Designing a nanobody against a RelE/ParE family toxin

The target is a type II toxin-antitoxin system RelE/ParE family toxin from Coriobacteriia.

Target sequence, possibly one domain of the protein: MRSVEFRPRAAVDIEGIVVYLAYALKMPQAARRTAEELYAAIDRIADNPFSGRVLSDDGLGREYRRILVKRYWVYYSFTDEALAVWRVFHTTQNHDVYGFELLGE

Starting nanobody, numbered sequentially along the chain: QVQLVESGGGVVQPGRSLRLSCAASGFIFFIALMGWYRQAPGKQRELVAYIYAYGRDKRYADSVKGRFTISRDNSKNTMYLQMNSLKPEDTAVYYCARLNLRTEKADYWGQGTQVTVSS

This is the structural model for those sequences.
């Protein structure tokens, strides 16, 4: 199976989602469920990474994809050996996919 | 209060195995970046392995790859280190740590558990 690698910004994105749900909205059980659903979806795309929607390339020939998990887009790329998770955004966030700037690298 | 409590250390012969546990409390464990560090006498504390909240995302020091396995159980707020094929150079105090997601440096430490590998 492919290894899965969270880019630092993606891990921070998920932390922000959980902290907001748990503490700002005072919904700790929803925060846990949301994290679990995100992780389960990432497990599934690690095994079937072509299932996500192809985004426009960034002019560098790299193919980036996203999947919808509840109210969150999960942005990722992959090779035969590894899946990389780049960002996790709420669907109401305004996203333009630009190579390195959007991916926070 | 962040608390990290290691257990499972001991004295073993070379080639044997040990499993360390780290019980965590006082923070949201299931989103935390967690790790194991070790410190041998007279040496600096070094990273052994770390694991992201998503438990398939793991990293190892070259010296332990293929022998050690880091894991976590988010339902029990517990992290583990399975240490196989132990060598005398693995002798150290092993520390559970929580790492800052942005810097990937430890910001909280446990008290440590001694692992001694000798014939």
């Amino acid at each position: 199976m492919r290894s899965v690698e969270f880019r630092p910004r993606a891990a921070v994105d998920i932390e922000g989602i959980v902290v907001y749900l748990a503490y700002a909205l005072k919904m700790p059980q929803a925060a846990r469920r949301t994290a679990e659903e995100l992780y389960a979806a990432i497990d599934r795309i690690a095994d079937n990474p072509f299932s996500g929607r192809v985004l426009s390339d960034d002019g560098l020939g790299r193919e980036y994809r996203r999947i919808l998990v509840k109210r969150y887009w999960v942005y990722y790329s992959f090779t035969d050996e590894a899946l990389a998770v780049w960002r996790v955004f709420h669907t109401t966030q305004n996203h333009d996919v630009y190579g390195f700037e959007l991916l926070g690298e | 209060q962040v608390q990290l409590v290691e257990s499972g250390g001991g004295v073993v012969q070379p080639g044997r195995s040990l499993r360390l546990s780290c019980a965590a409390s006082g923070f949201i464990f299931f989103i935390a970046l967690m790790g194991w560090y070790r410190q041998a006498p007279g040496k600096q504390r070094e990273l052994v392995a770390y694991i992201y909240a998503y438990g398939r995302d793991k990293r190892y020091a070259d010296s332990v790859k293929g022998r050690f396995t880091i894991s976590r159980d988010n339902s029990k707020n517990t992290m583990y280190l399975q240490m196989n094929s132990l060598k005398p150079e693995d002798t150290a105090v092993y520390y559970c740590a929580r790492l800052n997601l942005r810097t990937e440096k430890a910001d909280y430490w446990g008290q440590g558990t001694q692992v001694t590998v000798s014939s």

Nothing here is measured in a lab: every structure and every effect is a computed prediction.

Q: Round 1 tries Y54N on the starting design, our parent until something beats it. Binder Y54, in CDR2, rests against target V4, F6, Y39 and D43 and hydrogen-bonds to D43. Is the variant predicted to outperform the parent at binding?

A: No, it underperforms badly and has no reliable pose. Asparagine is probably too small and polar to stand in for the ring.

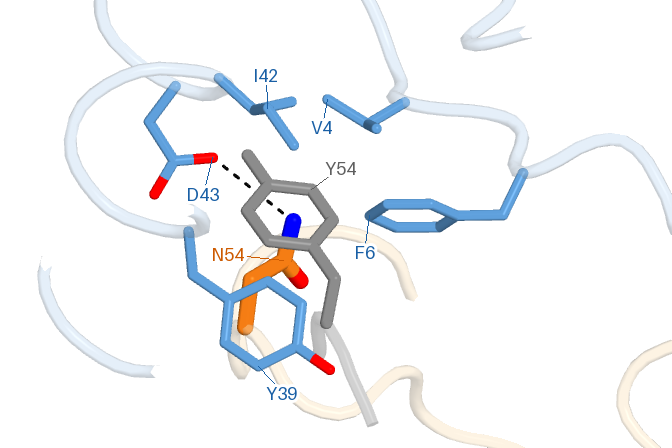
Y54N beside target V4, F6, Y39 and D43, with the old side chain gray, the new one orange and target residues blue. The close-ups each come from a single predicted structure, whose polar contacts are dashed; the description keeps to bonds found in a majority of the models.

Q: Round 2 tries Y54F, keeping the ring but removing the hydroxyl that can bond to target D43. In predicted binding, is this an improvement or a regression?

A: A large regression, and the binder's placement becomes uncertain. Since only the hydroxyl is missing, its hydrogen bond looks important.

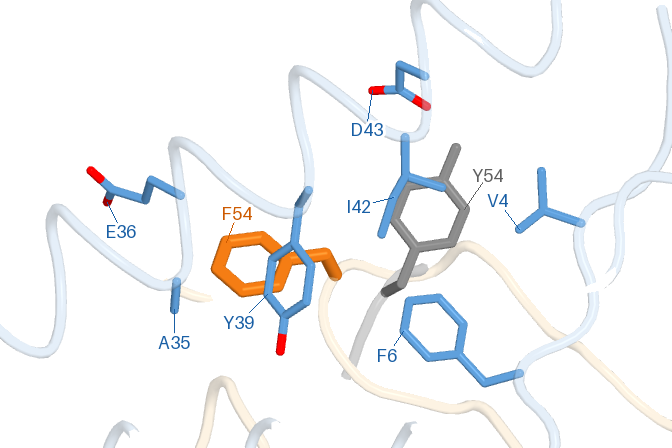
Y54F laid onto the parent's pose, near target V4, F6, Y39 and D43.

Q: Round 3, Y54M, offers a flexible hydrophobic chain to the same target patch. Is it expected to enhance or reduce affinity?

A: It is expected to reduce it sharply. No dependable complex emerges, suggesting again that hydrophobicity alone is not enough here.

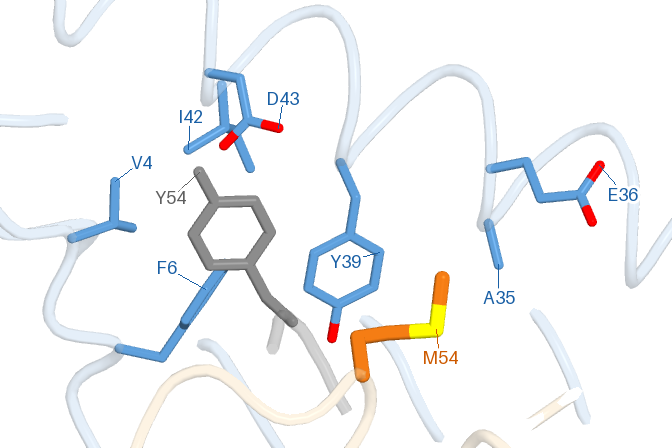
Y54M among target V4, F6, Y39, I42 and D43.

Q: Round 4 makes the replacement L101H in CDR3, where the leucine touches target A11, V12 and E15. Could this weaken the interaction?

A: Unlikely; predicted binding stays similar, and the parent is kept. Histidine still meets A11 and E15, though both it and binder R102 lose touch with target V12. Those contacts appear dispensable.

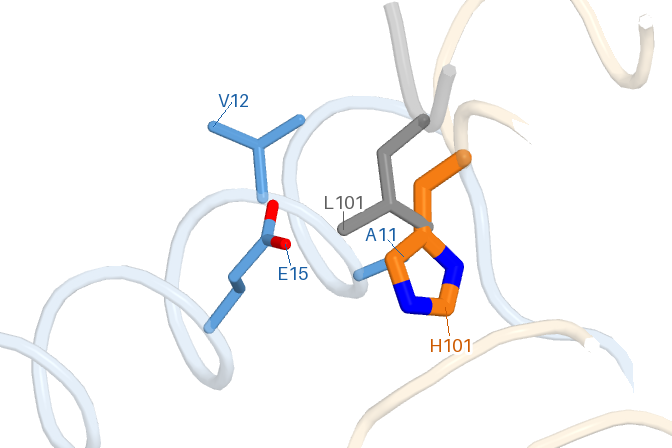
L101H with target A11, V12 and E15.

Q: In round 5, suppose F30S removes the CDR1 ring that lies against target V18, A31, R32 and A35. Would this be a poorer binder?

A: Yes, it is predicted to be far poorer, with no trustworthy pose. Serine likely leaves this largely nonpolar helical surface uncovered.

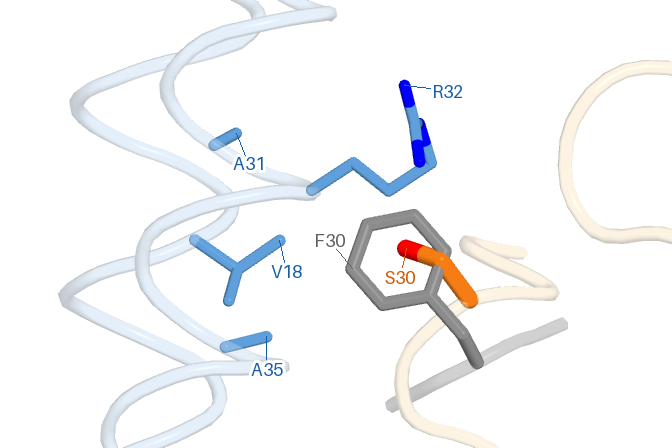
F30S with target V18, A31, R32 and A35.

Q: Round 6 tries D57I in CDR2, where the aspartate hydrogen-bonds to the backbone of target F6. Does the variant outperform the parent in modelled binding?

A: No, it falls far short and cannot be placed with confidence. Isoleucine's side chain cannot accept a hydrogen bond, so a link to the target's strand is presumably lost.

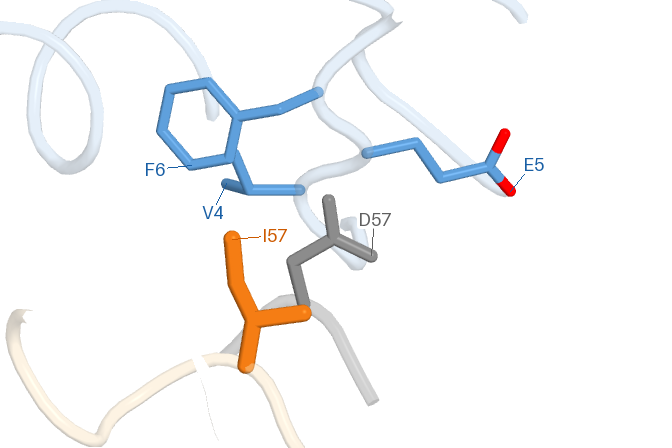
D57I beside target V4, E5 and F6.

Q: Round 7, L101S, swaps the leucine on target A11, V12 and E15 for a small polar residue. Is predicted binding improved or set back?

A: Neither; it is on par, and the leucine stays. Serine trades the packing for a hydrogen bond to E15. Binder R102 comes near the like-charged target R9, and binder F30 leaves target A31. The position seems tolerant.

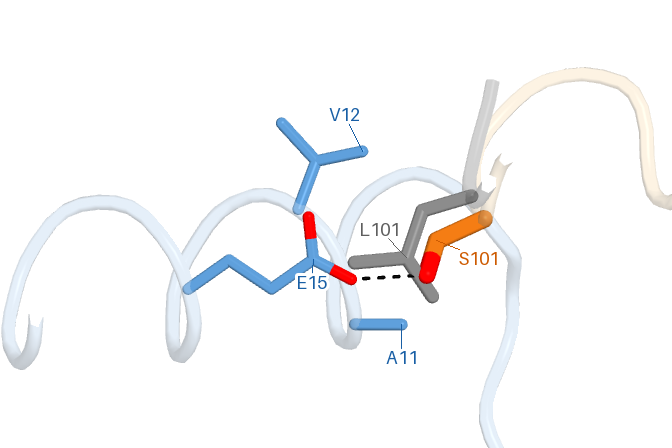
L101S with target A11, V12 and E15.

Q: Round 8, Y54V, puts a short branched residue where tyrosine meets target V4, F6, Y39 and D43. Should we expect higher or lower affinity?

A: Much lower affinity is expected, and the pose is unresolved. Valine has neither tyrosine's reach nor its hydroxyl, which may explain the loss.

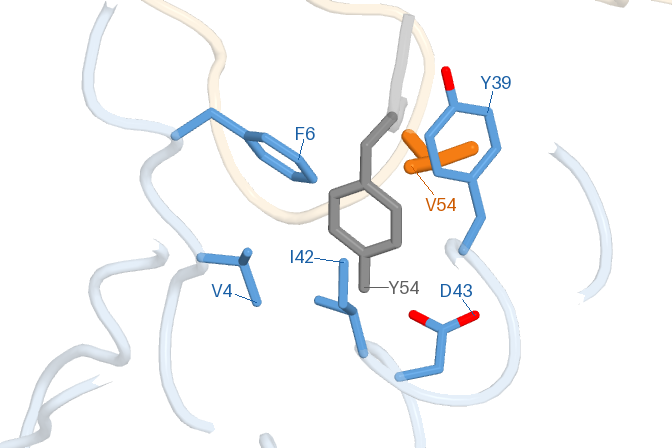
Y54V laid onto the parent's pose, near target V4, F6, Y39 and D43.

Q: Round 9, D57Y, puts an aromatic ring in place of the aspartate bonded to target F6's backbone. Could this weaken the interaction?

A: Yes, it is predicted to weaken it. There is no reliable pose to inspect, but bulky tyrosine probably cannot reproduce aspartate's close approach to the backbone.

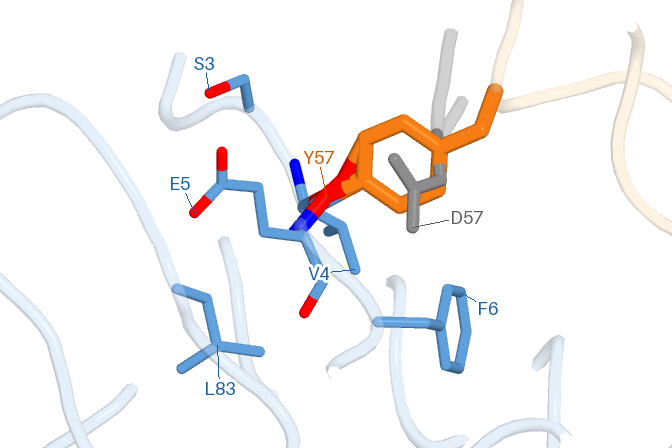
D57Y near target S3, V4, E5, F6 and L83.

Q: In round 10, suppose F30Y adds a hydroxyl to the ring on target V18, A31, R32 and A35. Would the nanobody bind more poorly?

A: No, it is predicted to bind better, and it becomes the parent. The ring keeps V18, R32 and A35, though not A31, and gains a hydrogen bond to R32's backbone. Binder N74 also bonds to R32 through its own backbone. The likely benefit is a polar anchor added to largely preserved packing.

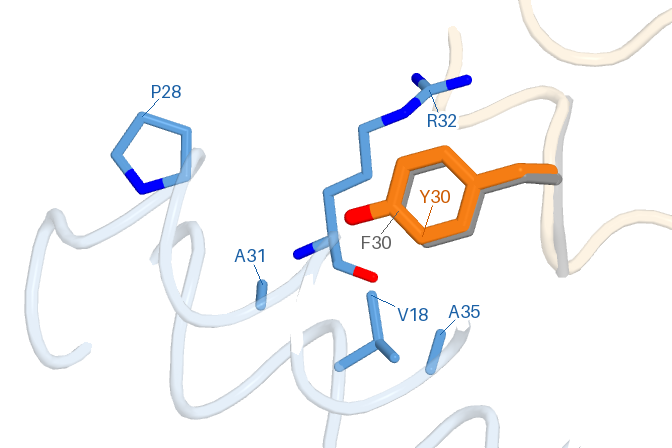
F30Y with target V18, P28, A31, R32 and A35.

Q: Round 11 adds E104R, reversing the charge of a CDR3 residue that has no persistent contact with the target. Is this variant predicted to outperform the parent?

A: Yes, by a wide margin, so the parent now carries F30Y and E104R. Arginine hydrogen-bonds to the backbone of target F6 and leans on P8. Binder Y30 and Y52 pick up target A31 and F6 respectively, while binder N74 loses its bond. Arginine's length and hydrogen-bond donors probably engage backbone that glutamate cannot.

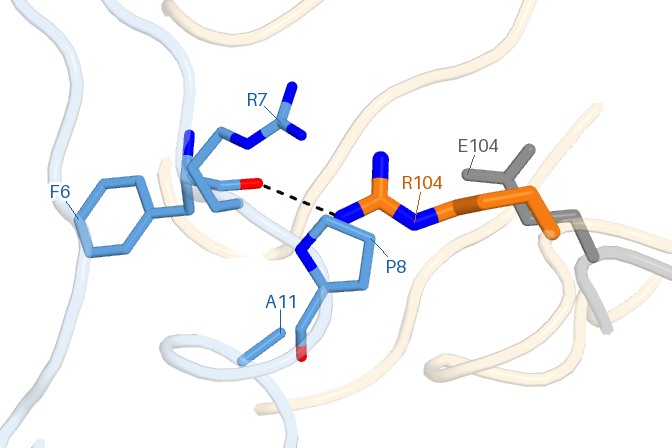
E104R beside target F6, R7, P8 and A11.

Q: Round 12 tries Y52M in CDR2, where the tyrosine now sits against target F6 and A11. For computed binding, is that an improvement or a regression?

A: A large regression. Methionine only grazes those residues, and binder Y30 loses target A31. The broad ring apparently fills a space that a slender chain cannot.

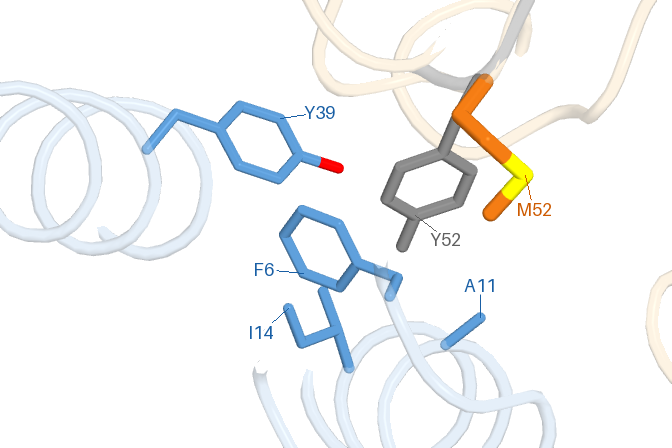
Y52M with target F6, A11, I14 and Y39.

Q: Round 13, D57S, shortens a residue that now touches target V4 and E5 besides bonding to F6's backbone. Is it expected to enhance or reduce affinity?

A: It is expected to reduce it greatly. Serine bonds to the backbone of V4 instead, and binder R104 also loses its bond to F6. Binder Y30 leaves target A31, while binder N74 regains target R32. The new bonds seem a poor exchange for those to F6.

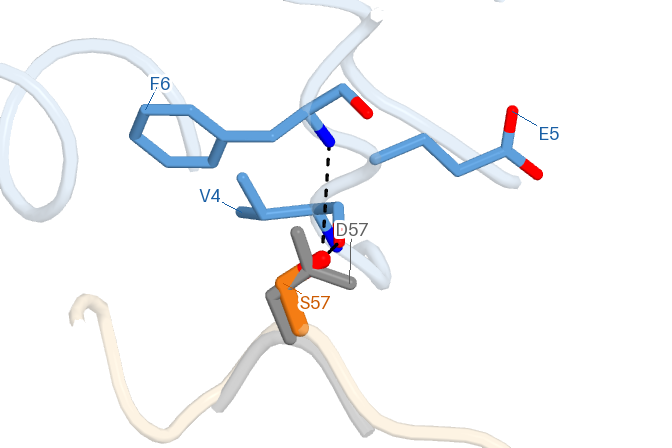
D57S beside target V4, E5 and F6.

Q: Round 14, A53W, enlarges a CDR2 residue that touches target Y39. Could this weaken the interaction?

A: Yes, weaker binding is predicted. Tryptophan reaches target I14 and A35 as well as Y39, and binder R56 gains contacts with target V4 and D47. However, binder Y54 loses its hydrogen bond to target D43, and binder Y30 loses target A31 and its own backbone's bond to Y39. The bulk probably displaces neighbours whose contacts matter more.

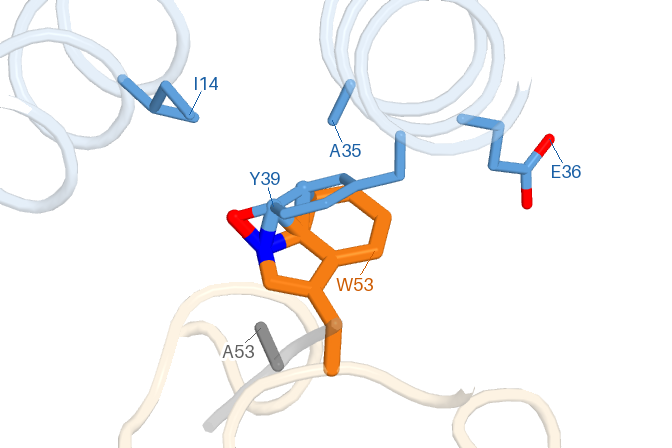
A53W among target I14, A35, E36 and Y39.

Q: In round 15, suppose R56N removes the CDR2 arginine that touches target M1 and forms a salt bridge with D43. Would this be a poorer binder?

A: Yes, a far poorer one by prediction. Asparagine holds no lasting contact. Binder Y30 loses target A31 and Y39, and binder Y54 loses target I42, although binder N74 bonds to target R32. The salt bridge likely steadies the surrounding interface.

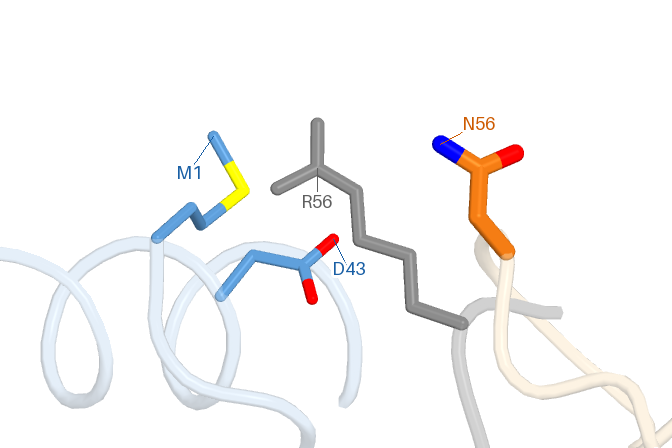
R56N with target M1 and D43.

Q: Round 16 tries Y54N on the parent carrying F30Y and E104R, where Y54 touches target V4, F6, Y39 and I42 and bonds to D43. Is this variant predicted to outperform the parent?

A: No, it underperforms severely, again without a credible pose. The gains elsewhere apparently cannot make up for this tyrosine.

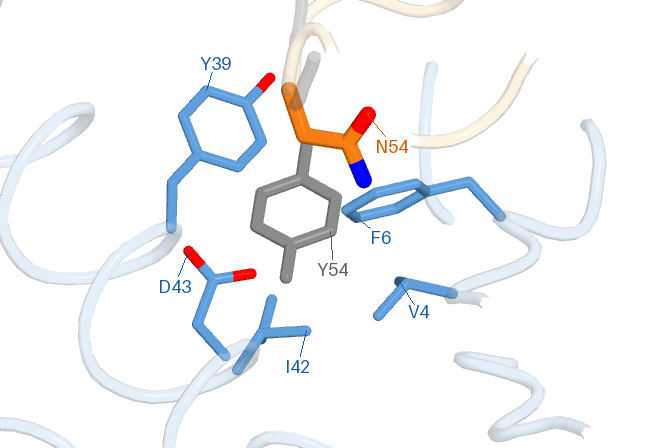
Y54N among target V4, F6, Y39, I42 and D43.

The best design carries F30Y and E104R. It is predicted to bind far better than the start, with a confidently modelled interface.

Final sequence: QVQLVESGGGVVQPGRSLRLSCAASGFIFYIALMGWYRQAPGKQRELVAYIYAYGRDKRYADSVKGRFTISRDNSKNTMYLQMNSLKPEDTAVYYCARLNLRTRKADYWGQGTQVTVSS

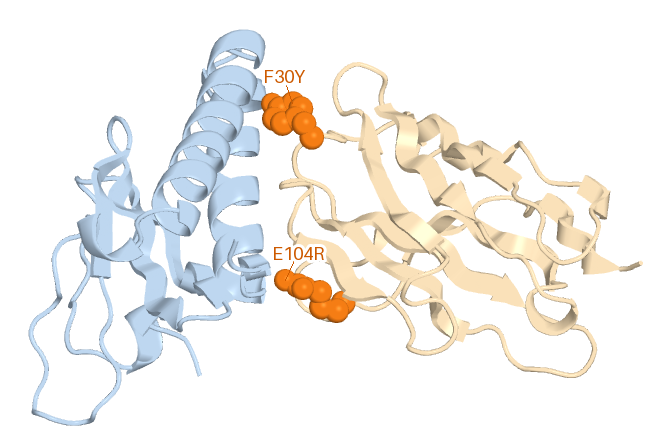
The final complex, with the target pale blue, the binder pale orange and the side chains from F30Y and E104R as orange spheres.

For this target, the predictions favor a binder anchored by CDR2. Binder position 54 wants tyrosine, hydroxyl included, and position 56 wants arginine, both engaging target D43. Position 52 is best served by its aromatic ring against target F6 and A11. Aspartate at binder 57 and arginine at 104 together hold the backbone of target F6. In CDR1, position 30 wants a ring on the target's helices, preferably tyrosine, which also bonds to the backbone of target R32.

Binder position 101 is more forgiving, accepting histidine or serine with no predicted gain. The predictions argue against shrinking the anchors, trading their polar groups for purely hydrophobic ones, or crowding position 53 with tryptophan, where added contacts come at the cost of existing hydrogen bonds.